# Redesigning a nanobody against a pyridoxamine 5'-phosphate oxidase family protein

The target was a pyridoxamine 5'-phosphate oxidase family protein from *Georgenia*.

Target sequence: MDYDDGDRIKSLTELQCWELVESEDLARLAVSVDDRPDIFPVTYVSHGGKLYVRTTQGSKLLELAINNQVAVEIDKVQEDSATSVVMHGQARRLESEAEILAAEKLPLRTRRQITSPVYIEITPSDVNGRWFDFSPAEAG

Starting nanobody, numbered sequentially: QVQLQESGGGLVQAGGSLRLSCAVSGIPVSWAVMYWYRQAPGKQRELVAIILRAGETGYADSAKGRFTISRDNTKNTVYLQMDNLKPEDTAVYYCNARANGGEYWGQGTQVTVSS

Folding the sequences together gives this model.
């Protein structure tokens, strides 16, 4: 039995957390309203230490996340390892024309054109990451 | 299409300096996390320096204090200033960009440091 679990799971530094956050574009956004958790897969862009998500007016994501605490998980899974970042923060809808125009210039991916886009800004309050080693143990 | 082209490599005597450039086309350089890697013959490719979209930088222990990564958004170019070069720095240096779940590599530039 291999007992080196401490070497197989390591905390990420702040730089390593933001490397993952800034290089990926898919996240899981968790909300809780009246003790009911929901999770939404979203595409996002990191900019200025914040995350941005484009959605549509009236979406369930918009209804549940606005002016609420959220959690965000971002990961990258490779053959023999994975990294995962979890952050907590506040979500708000961008309301001003200046903020909306700035958000429209971000490289957000979408599968189809959105005719009435709404932008959600997530401001992190904390960011924590872990690295996982899945490589085979060296046991002859 | 995203393309990265390194330049500025060459032969230099130990103690000397070189500045590598990575010209980025197809995306604004400010949309990517930018990296310099190097690979010496018979060795694994290793990270040398990183610059985040927000501008924070990181360095491998072997590069700290001698190398500086920087970015010029108006020229869409990333640089690696290498000072006090040592024979151990001899390698092919690669520029790498990661953006929006994608990853892009340049073809590399040779740096050779003679004693």
């Amino acid at each position: 039995m291999d007992y080196d679990d401490g070497d197989r799971i390591k905390s990420l530094t702040e730089l390593q957390c933001w490397e993952l956050v800034e290089s990926e574009d898919l996240a899981r956004l968790a909300v809780s309203v009246d003790d009911r958790p929901d999770i939404f897969p979203v595409t996002y862009v990191s900019h200025g230490g914040k995350l941005y998500v484009r959605t549509t007016q009236g979406s369930k994501l918009l209804e549940l996340a606005i002016n609420n605490q959220v959690a965000v998980e971002i990961d990258k899974v490779q053959e023999d390892s994975a990294t995962s970042v979890v952050m907590h923060g506040q979500a708000r809808r961008l309301e001003s024309e200046a903020e909306i125009l700035a958000a429209e210039k971000l490289p957000l991916r979408t599968r189809r054109q959105i005719t009435s886009p709404v932008y959600i800004e997530i401001t992190p309050s904390d960011v924590n990451g872990r690295w996982f080693d899945f490589s085979p143990a060296e046991a002859g | 299409q995203v393309q990265l082209q390194e330049s500025g490599g060459g032969l230099v005597q130990a103690g000397g300096s070189l500045r590598l450039s990575c010209a980025v086309s197809g995306i604004p350089v400010s949309w990517a996390v930018m990296y310099w890697y190097r690979q010496a013959p018979g060795k694994q490719r290793e990270l040398v320096a990183i610059i985040l979209r927000a501008g924070e930088t990181g360095y491998a222990d072997s590069a700290k204090g001698r190398f500086t990564i920087s970015r010029d958004n108006t020229k869409n170019t990333v640089y690696l200033q290498m000072d006090n070069l040592k024979p151990e720095d001899t390698a092919v240096y690669y520029c790498n960009a990661r953006a929006n779940g994608g990853e892009y590599w340049g073809q590399g530039t040779q740096v050779t440091v003679s004693s």

However plausible they seem, all structures and binding effects described here were computed, not measured.

## Design 1

Changing the nanobody's tyrosine 35 to lysine and leucine 52 to tyrosine made the modelled interaction much weaker. Tyr35 had hydrogen-bonded to target Glu19, while Leu52 had rested against Leu15, Trp18, Glu19 and Glu22 on a target helix. The variant could not be placed reliably, and either replacement may have spoiled that fit.

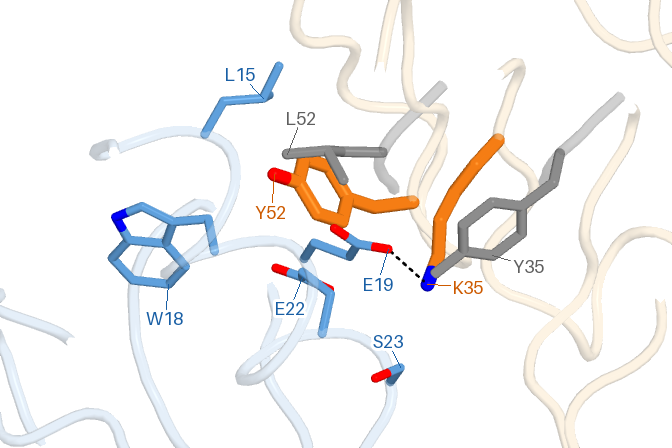
Leucine 52 to tyrosine and tyrosine 35 to lysine, with old side chains gray, new ones orange, and target Leu15, Trp18, Glu19 and Glu22 blue. The close-ups each come from a single predicted structure, whose polar contacts are dashed; the description keeps to bonds found in a majority of the models.

## Design 2

With arginine 53 to phenylalanine and glycine 101 to asparagine, the nanobody was far inferior to the start by the score. Arg53 had hydrogen-bonded to target Glu22 and Ser46, and Gly101 to the backbone of target Ser23. No dependable pose emerged; perhaps that close backbone approach left little room for a side chain at 101.

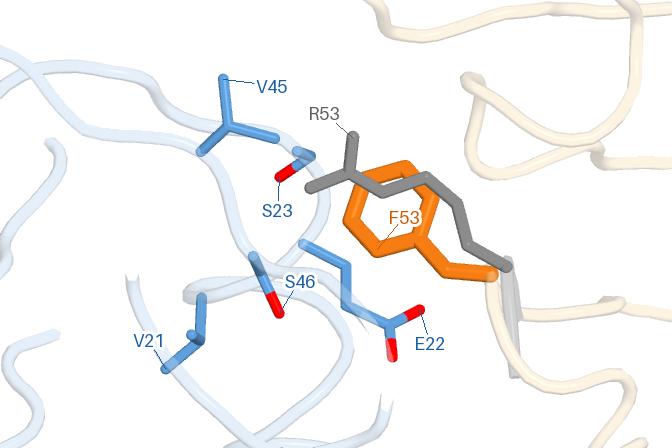
Arginine 53 to phenylalanine, overlaid on the earlier pose near target Glu22 and Ser46.

## Design 3

Arginine 98 to histidine, in CDR3, was predicted to weaken binding greatly. Arg98 had formed a salt bridge with target Glu19. The new complex was uncertain, but histidine, shorter and mostly neutral, probably could not sustain that pairing.

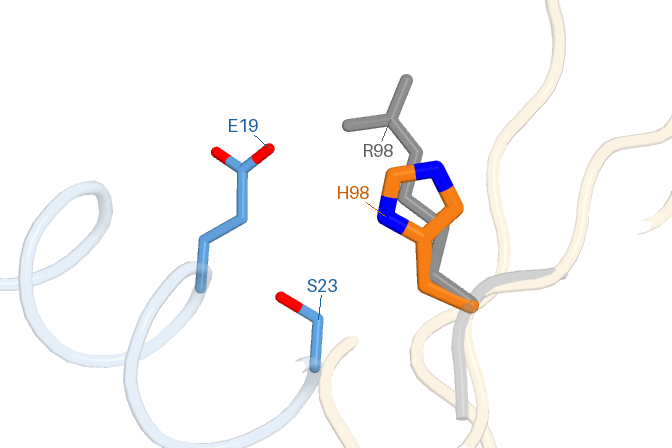
Arginine 98 to histidine, overlaid on the earlier pose beside target Glu19 and Ser23.

## Design 4

After leucine 52 to phenylalanine, in CDR2, the modelled interaction became far weaker. Leucine's seat on the target helix gave way to no convincing arrangement. Both side chains are hydrophobic, which suggested that size and shape mattered here.

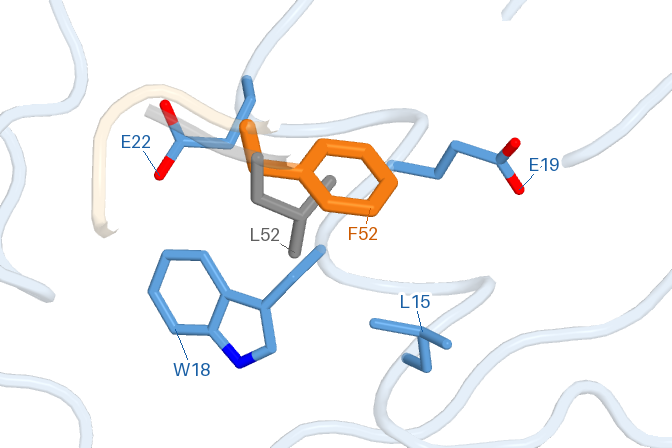
Leucine 52 to phenylalanine among target Leu15, Trp18, Glu19 and Glu22.

## Design 5

Arginine 53 to alanine was superior by the score and gave the new working design. Ala53 kept the backbone hydrogen bond to target Glu22 but lost arginine's packing there and its bond to target Ser46. The neighboring Ala54 gained its own backbone bond to that glutamate, and binder Ile50 reached target Leu15. Removing bulk may have let CDR2 settle against the helix.

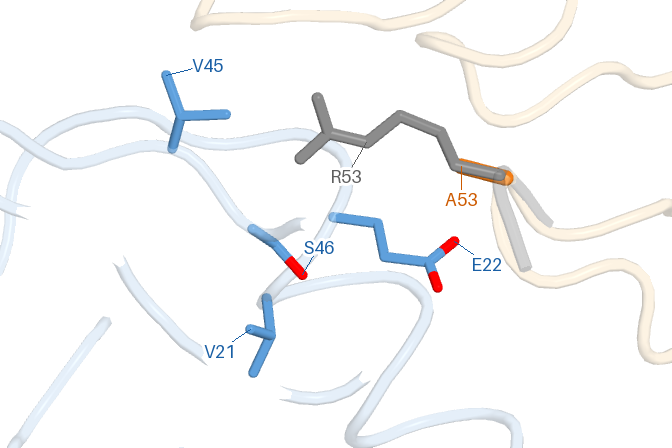
Arginine 53 to alanine near target Glu22, Val45 and Ser46.

## Design 6

A design combining valine 33 to serine, isoleucine 50 to lysine, arginine 98 to histidine and asparagine 100 to lysine was predicted to bind much more weakly. In the working design, Val33 and Ile50 had packed against the target helix, Asn100 had bonded to the backbone of target Ser23, and Arg98 had lain against that serine, near the like-charged target Lys76. Lost hydrophobic packing was one possible cause, though no trustworthy pose supported it.

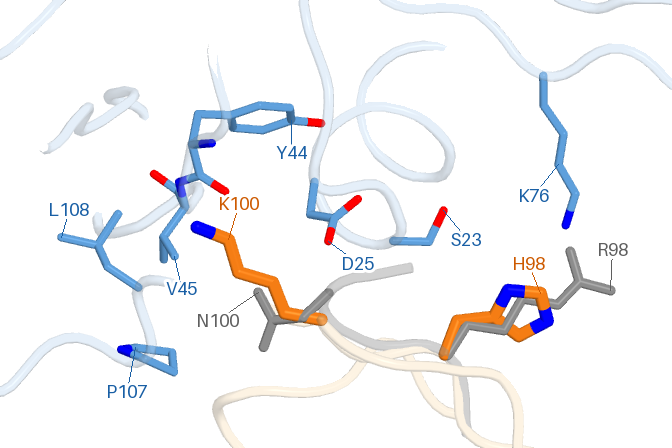
Asparagine 100 to lysine and arginine 98 to histidine, overlaid on the earlier pose near target Ser23, Asp25 and Lys76.

## Design 7

Valine 33 to leucine with glycine 58 to aspartate proved far inferior by the score. Leu33 retained valine's contact with target Glu19 but not with Glu22, while Asp58 leaned on target Leu15, which glycine had only grazed. An acid beside a hydrophobic residue on an acidic helix may have been costly, as may leucine's different shape.

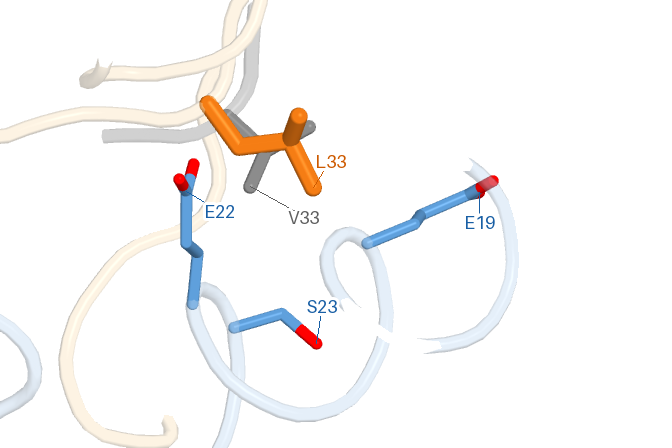
Valine 33 to leucine beside target Glu19, Glu22 and Ser23.

## Design 8

Glutamate 56 to tryptophan and glycine 101 to histidine sharply weakened the modelled interaction. Glu56 had lain against target Leu15, and Gly101 had paired backbones with target Ser23. Added bulk might have disturbed either contact, but the binding geometry remained unresolved.

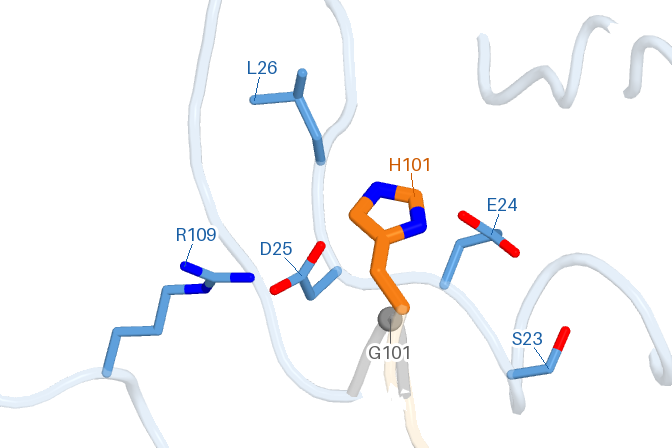
Glycine 101 to histidine, overlaid on the earlier pose near target Ser23, Glu24 and Asp25.

## Design 9

With tryptophan 31 to phenylalanine and alanine 54 to valine, the nanobody was predicted to bind more tightly. In CDR1, Trp31 had met only target Pro107, whereas Phe31 nestled among target Val45, His47, Leu106 and Pro107, suggesting that the smaller ring fitted this largely hydrophobic patch better. Val54 kept the backbone bond to target Glu22 and added packing against target Gly48.

Binder Arg98 also left the vicinity of target Lys76 and regained its salt bridge with target Glu19. Neither replacement was tested alone, and both joined Ala53 in the working design.

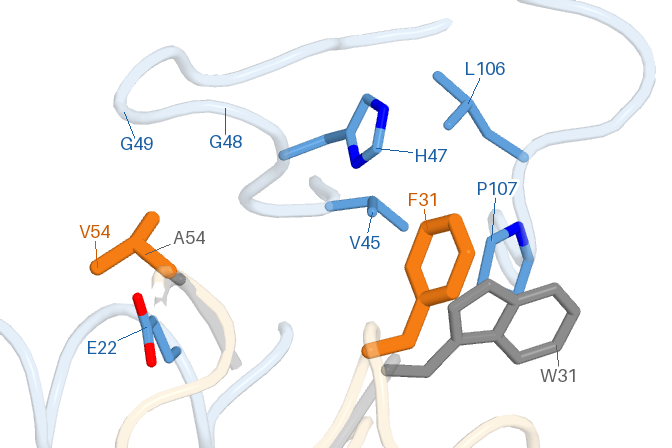
Tryptophan 31 to phenylalanine and alanine 54 to valine, with target Val45, His47, Gly48, Leu106 and Pro107.

## Design 10

Asparagine 100 to glutamine plus glycine 101 to threonine was greatly inferior by the score. Gln100 found hydrogen bonds to the backbones of target Glu24 and Tyr44, but both positions lost their backbone bonds to target Ser23, and binder Phe31 and Val33 shed some packing. The new contacts apparently did not repay those losses.

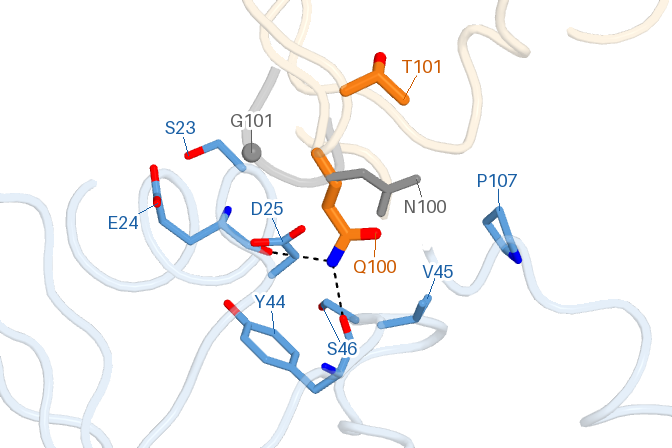
Asparagine 100 to glutamine and glycine 101 to threonine near target Ser23, Glu24 and Tyr44.

## Design 11

Changing leucine 52 to isoleucine and alanine 53 to aspartate left the modelled interaction much weaker. Leu52 had touched target Trp18 and Glu19, and Ala53 had sat against target Glu22. No reliable complex resulted; aspartate may have repelled that glutamate, and isoleucine's earlier branch may have fitted poorly.

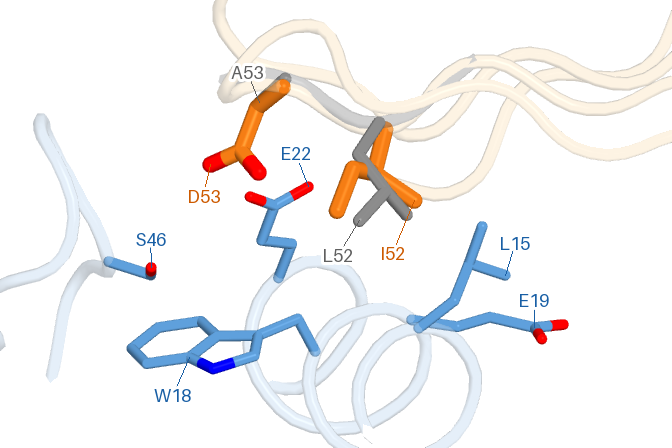
Leucine 52 to isoleucine and alanine 53 to aspartate, overlaid on the earlier pose by target Trp18, Glu19 and Glu22.

## Design 12

The design carrying tyrosine 35 to proline and glycine 101 to isoleucine was predicted to bind far more weakly. Pro35 lost tyrosine's hydrogen bond and packing with target Glu19. Ile101 gave up the bond to target Ser23 and merely brushed target Pro107 and Arg109. Two likely anchors had disappeared together.

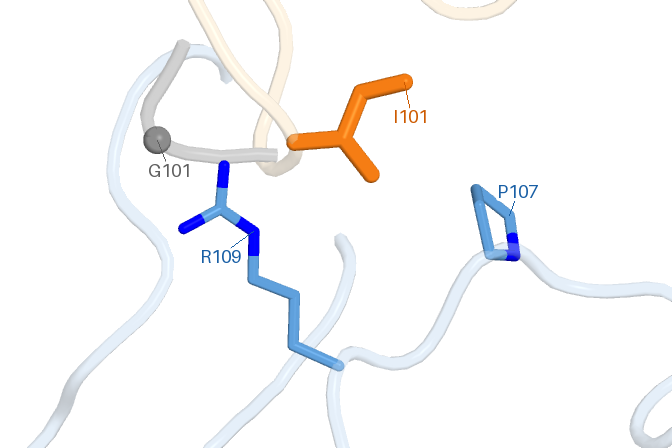
Glycine 101 to isoleucine near target Pro107 and Arg109, with the old binder overlaid on the new pose.

## Design 13

Asparagine 100 to glycine was about equal by the score and was not adopted. Gly100 preserved the backbone bond to target Ser23 while losing the one to target Arg109. Both that second bond and the asparagine side chain therefore seemed dispensable.

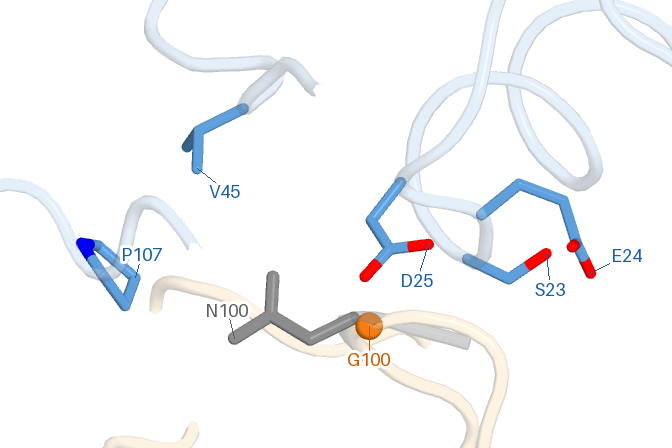
Asparagine 100 to glycine beside target Ser23, Glu24 and Asp25.

## Design 14

Following leucine 52 to asparagine and glycine 58 to tryptophan, the modelled interaction grew far weaker. Leu52 had packed against target Trp18 and Glu19, and Gly58 had skimmed target Leu15. With no credible pose, polarity at 52 and crowding at 58 remained conjectures.

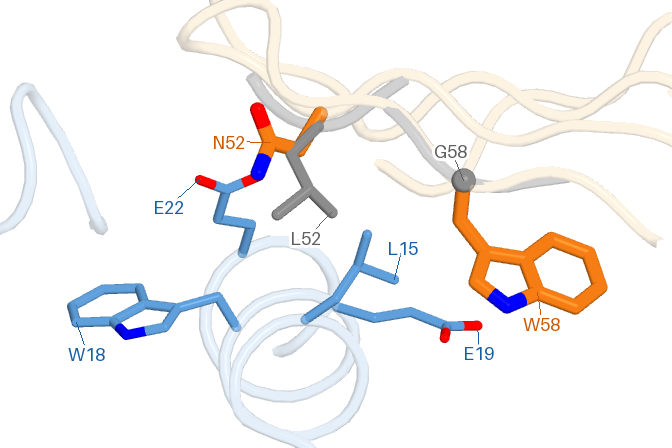
Leucine 52 to asparagine and glycine 58 to tryptophan, overlaid on the earlier pose near target Leu15 and Trp18.

## Design 15

Together, tyrosine 35 to methionine, leucine 52 to lysine, threonine 57 to glutamine and arginine 98 to alanine were far inferior by the score. Thr57 had scarcely met target Leu15, but the other three had all engaged target Glu19. Dismantling that cluster plausibly explained why no clear binding mode appeared.

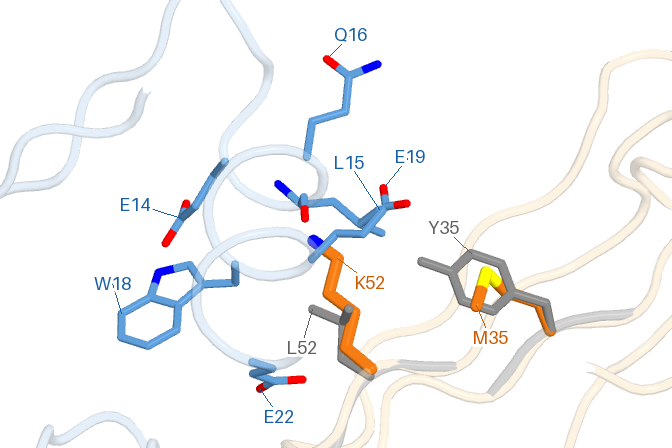
Leucine 52 to lysine and tyrosine 35 to methionine, overlaid on the earlier pose by target Leu15, Trp18 and Glu19.

## Design 16

Leucine 52 to methionine yielded a nanobody predicted to bind much more weakly. Met52 kept leucine's contacts and added target Leu15 and Glu22. However, binder Ile50 lost target Leu15 and Glu19, and binder Val33 lost target Ser23. The longer side chain seemed to gain contacts at its neighbors' expense.

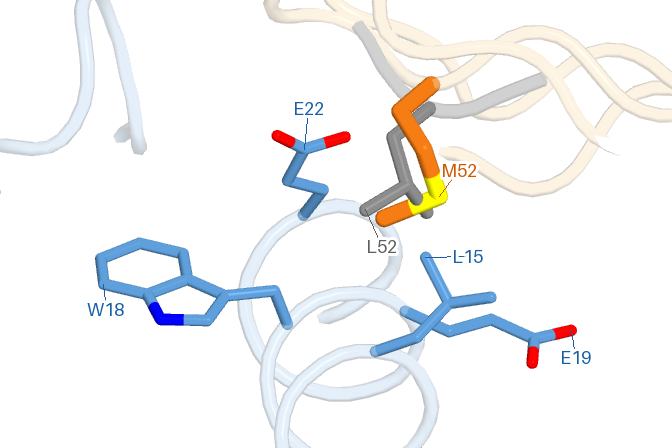
Leucine 52 to methionine among target Leu15, Trp18, Glu19 and Glu22.

## Design 17

Glycine 58 to isoleucine alone made the modelled interaction far weaker. Glycine had lain at the edge of target Leu15, and the variant could not be positioned with confidence. As with aspartate and tryptophan, the site may have lacked room or needed glycine's backbone flexibility.

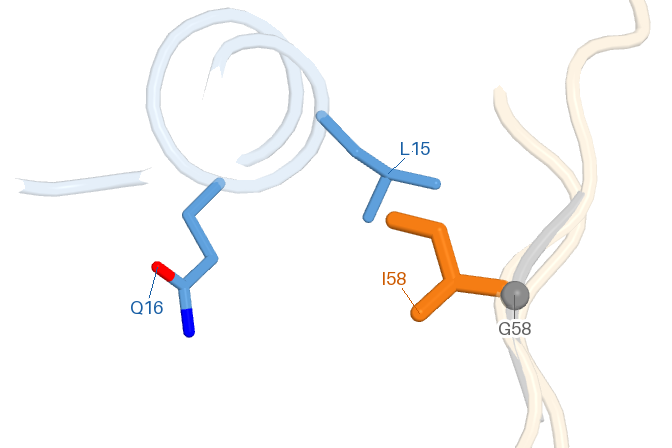
Glycine 58 to isoleucine, overlaid on the earlier pose beside target Leu15 and Gln16.

## Design 18

With proline 28 to glutamate, glutamate 56 to arginine, asparagine 100 to glycine and glycine 102 to tyrosine, the design was superior by the score, and all four were kept. Arg56 still lay against target Leu15 and added a salt bridge to target Glu14, while binder Leu52 took over Ile50's contact with that leucine. Gly100 retained the bond to target Ser23 but not to Arg109. Position 102 still only grazed that serine, and position 28 made no lasting contact.

The charge reversal at 56 offered the clearest explanation, although it was never tested in isolation.

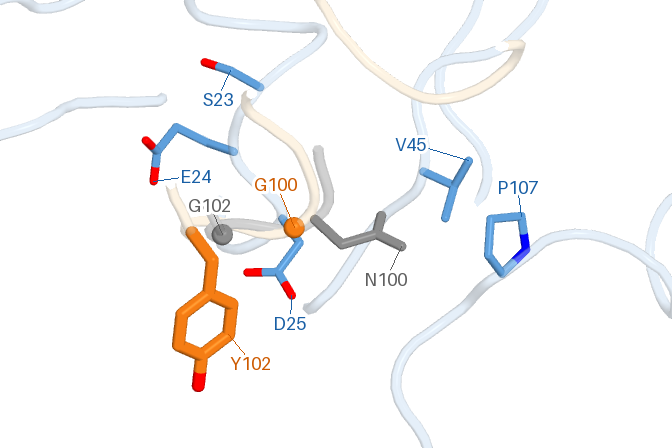
Asparagine 100 to glycine and glycine 102 to tyrosine near target Ser23, Glu24 and Asp25.

## What the predictions favored

Design 18 was the best overall and was predicted to bind far more tightly than the start. It carried Glu28, Phe31, Ala53, Val54, Arg56, Gly100 and Tyr102.

Final sequence: QVQLQESGGGLVQAGGSLRLSCAVSGIEVSFAVMYWYRQAPGKQRELVAIILAVGRTGYADSAKGRFTISRDNTKNTVYLQMDNLKPEDTAVYYCNARAGGYEYWGQGTQVTVSS

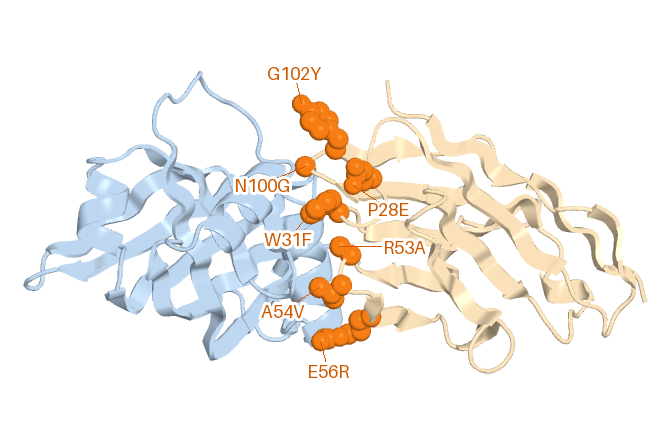
The final complex, with the target pale blue, the binder pale orange and side chains that differ from the start as orange spheres.

The predictions favored a binder that met the target's acidic helix with well-placed polar partners: Tyr35 and Arg98 for target Glu19, and probably Arg56 for target Glu14. Compact hydrophobic side chains at binder positions 33, 50 and 52 supplied the packing, with leucine preferred at 52. Small residues at 53 and 54 offered their backbones to target Glu22, while Phe31 covered the patch around target Val45 and Pro107. In CDR3, glycine or asparagine at 100 and glycine at 101 maintained the backbone pairing with target Ser23.

The models disfavored phenylalanine or methionine at 52, bulk at 58 and histidine at 98. Combined replacements also argued, less directly, against an acid at 53, a side chain at 101 and the loss of Tyr35. New contacts were favored when this core stayed in place.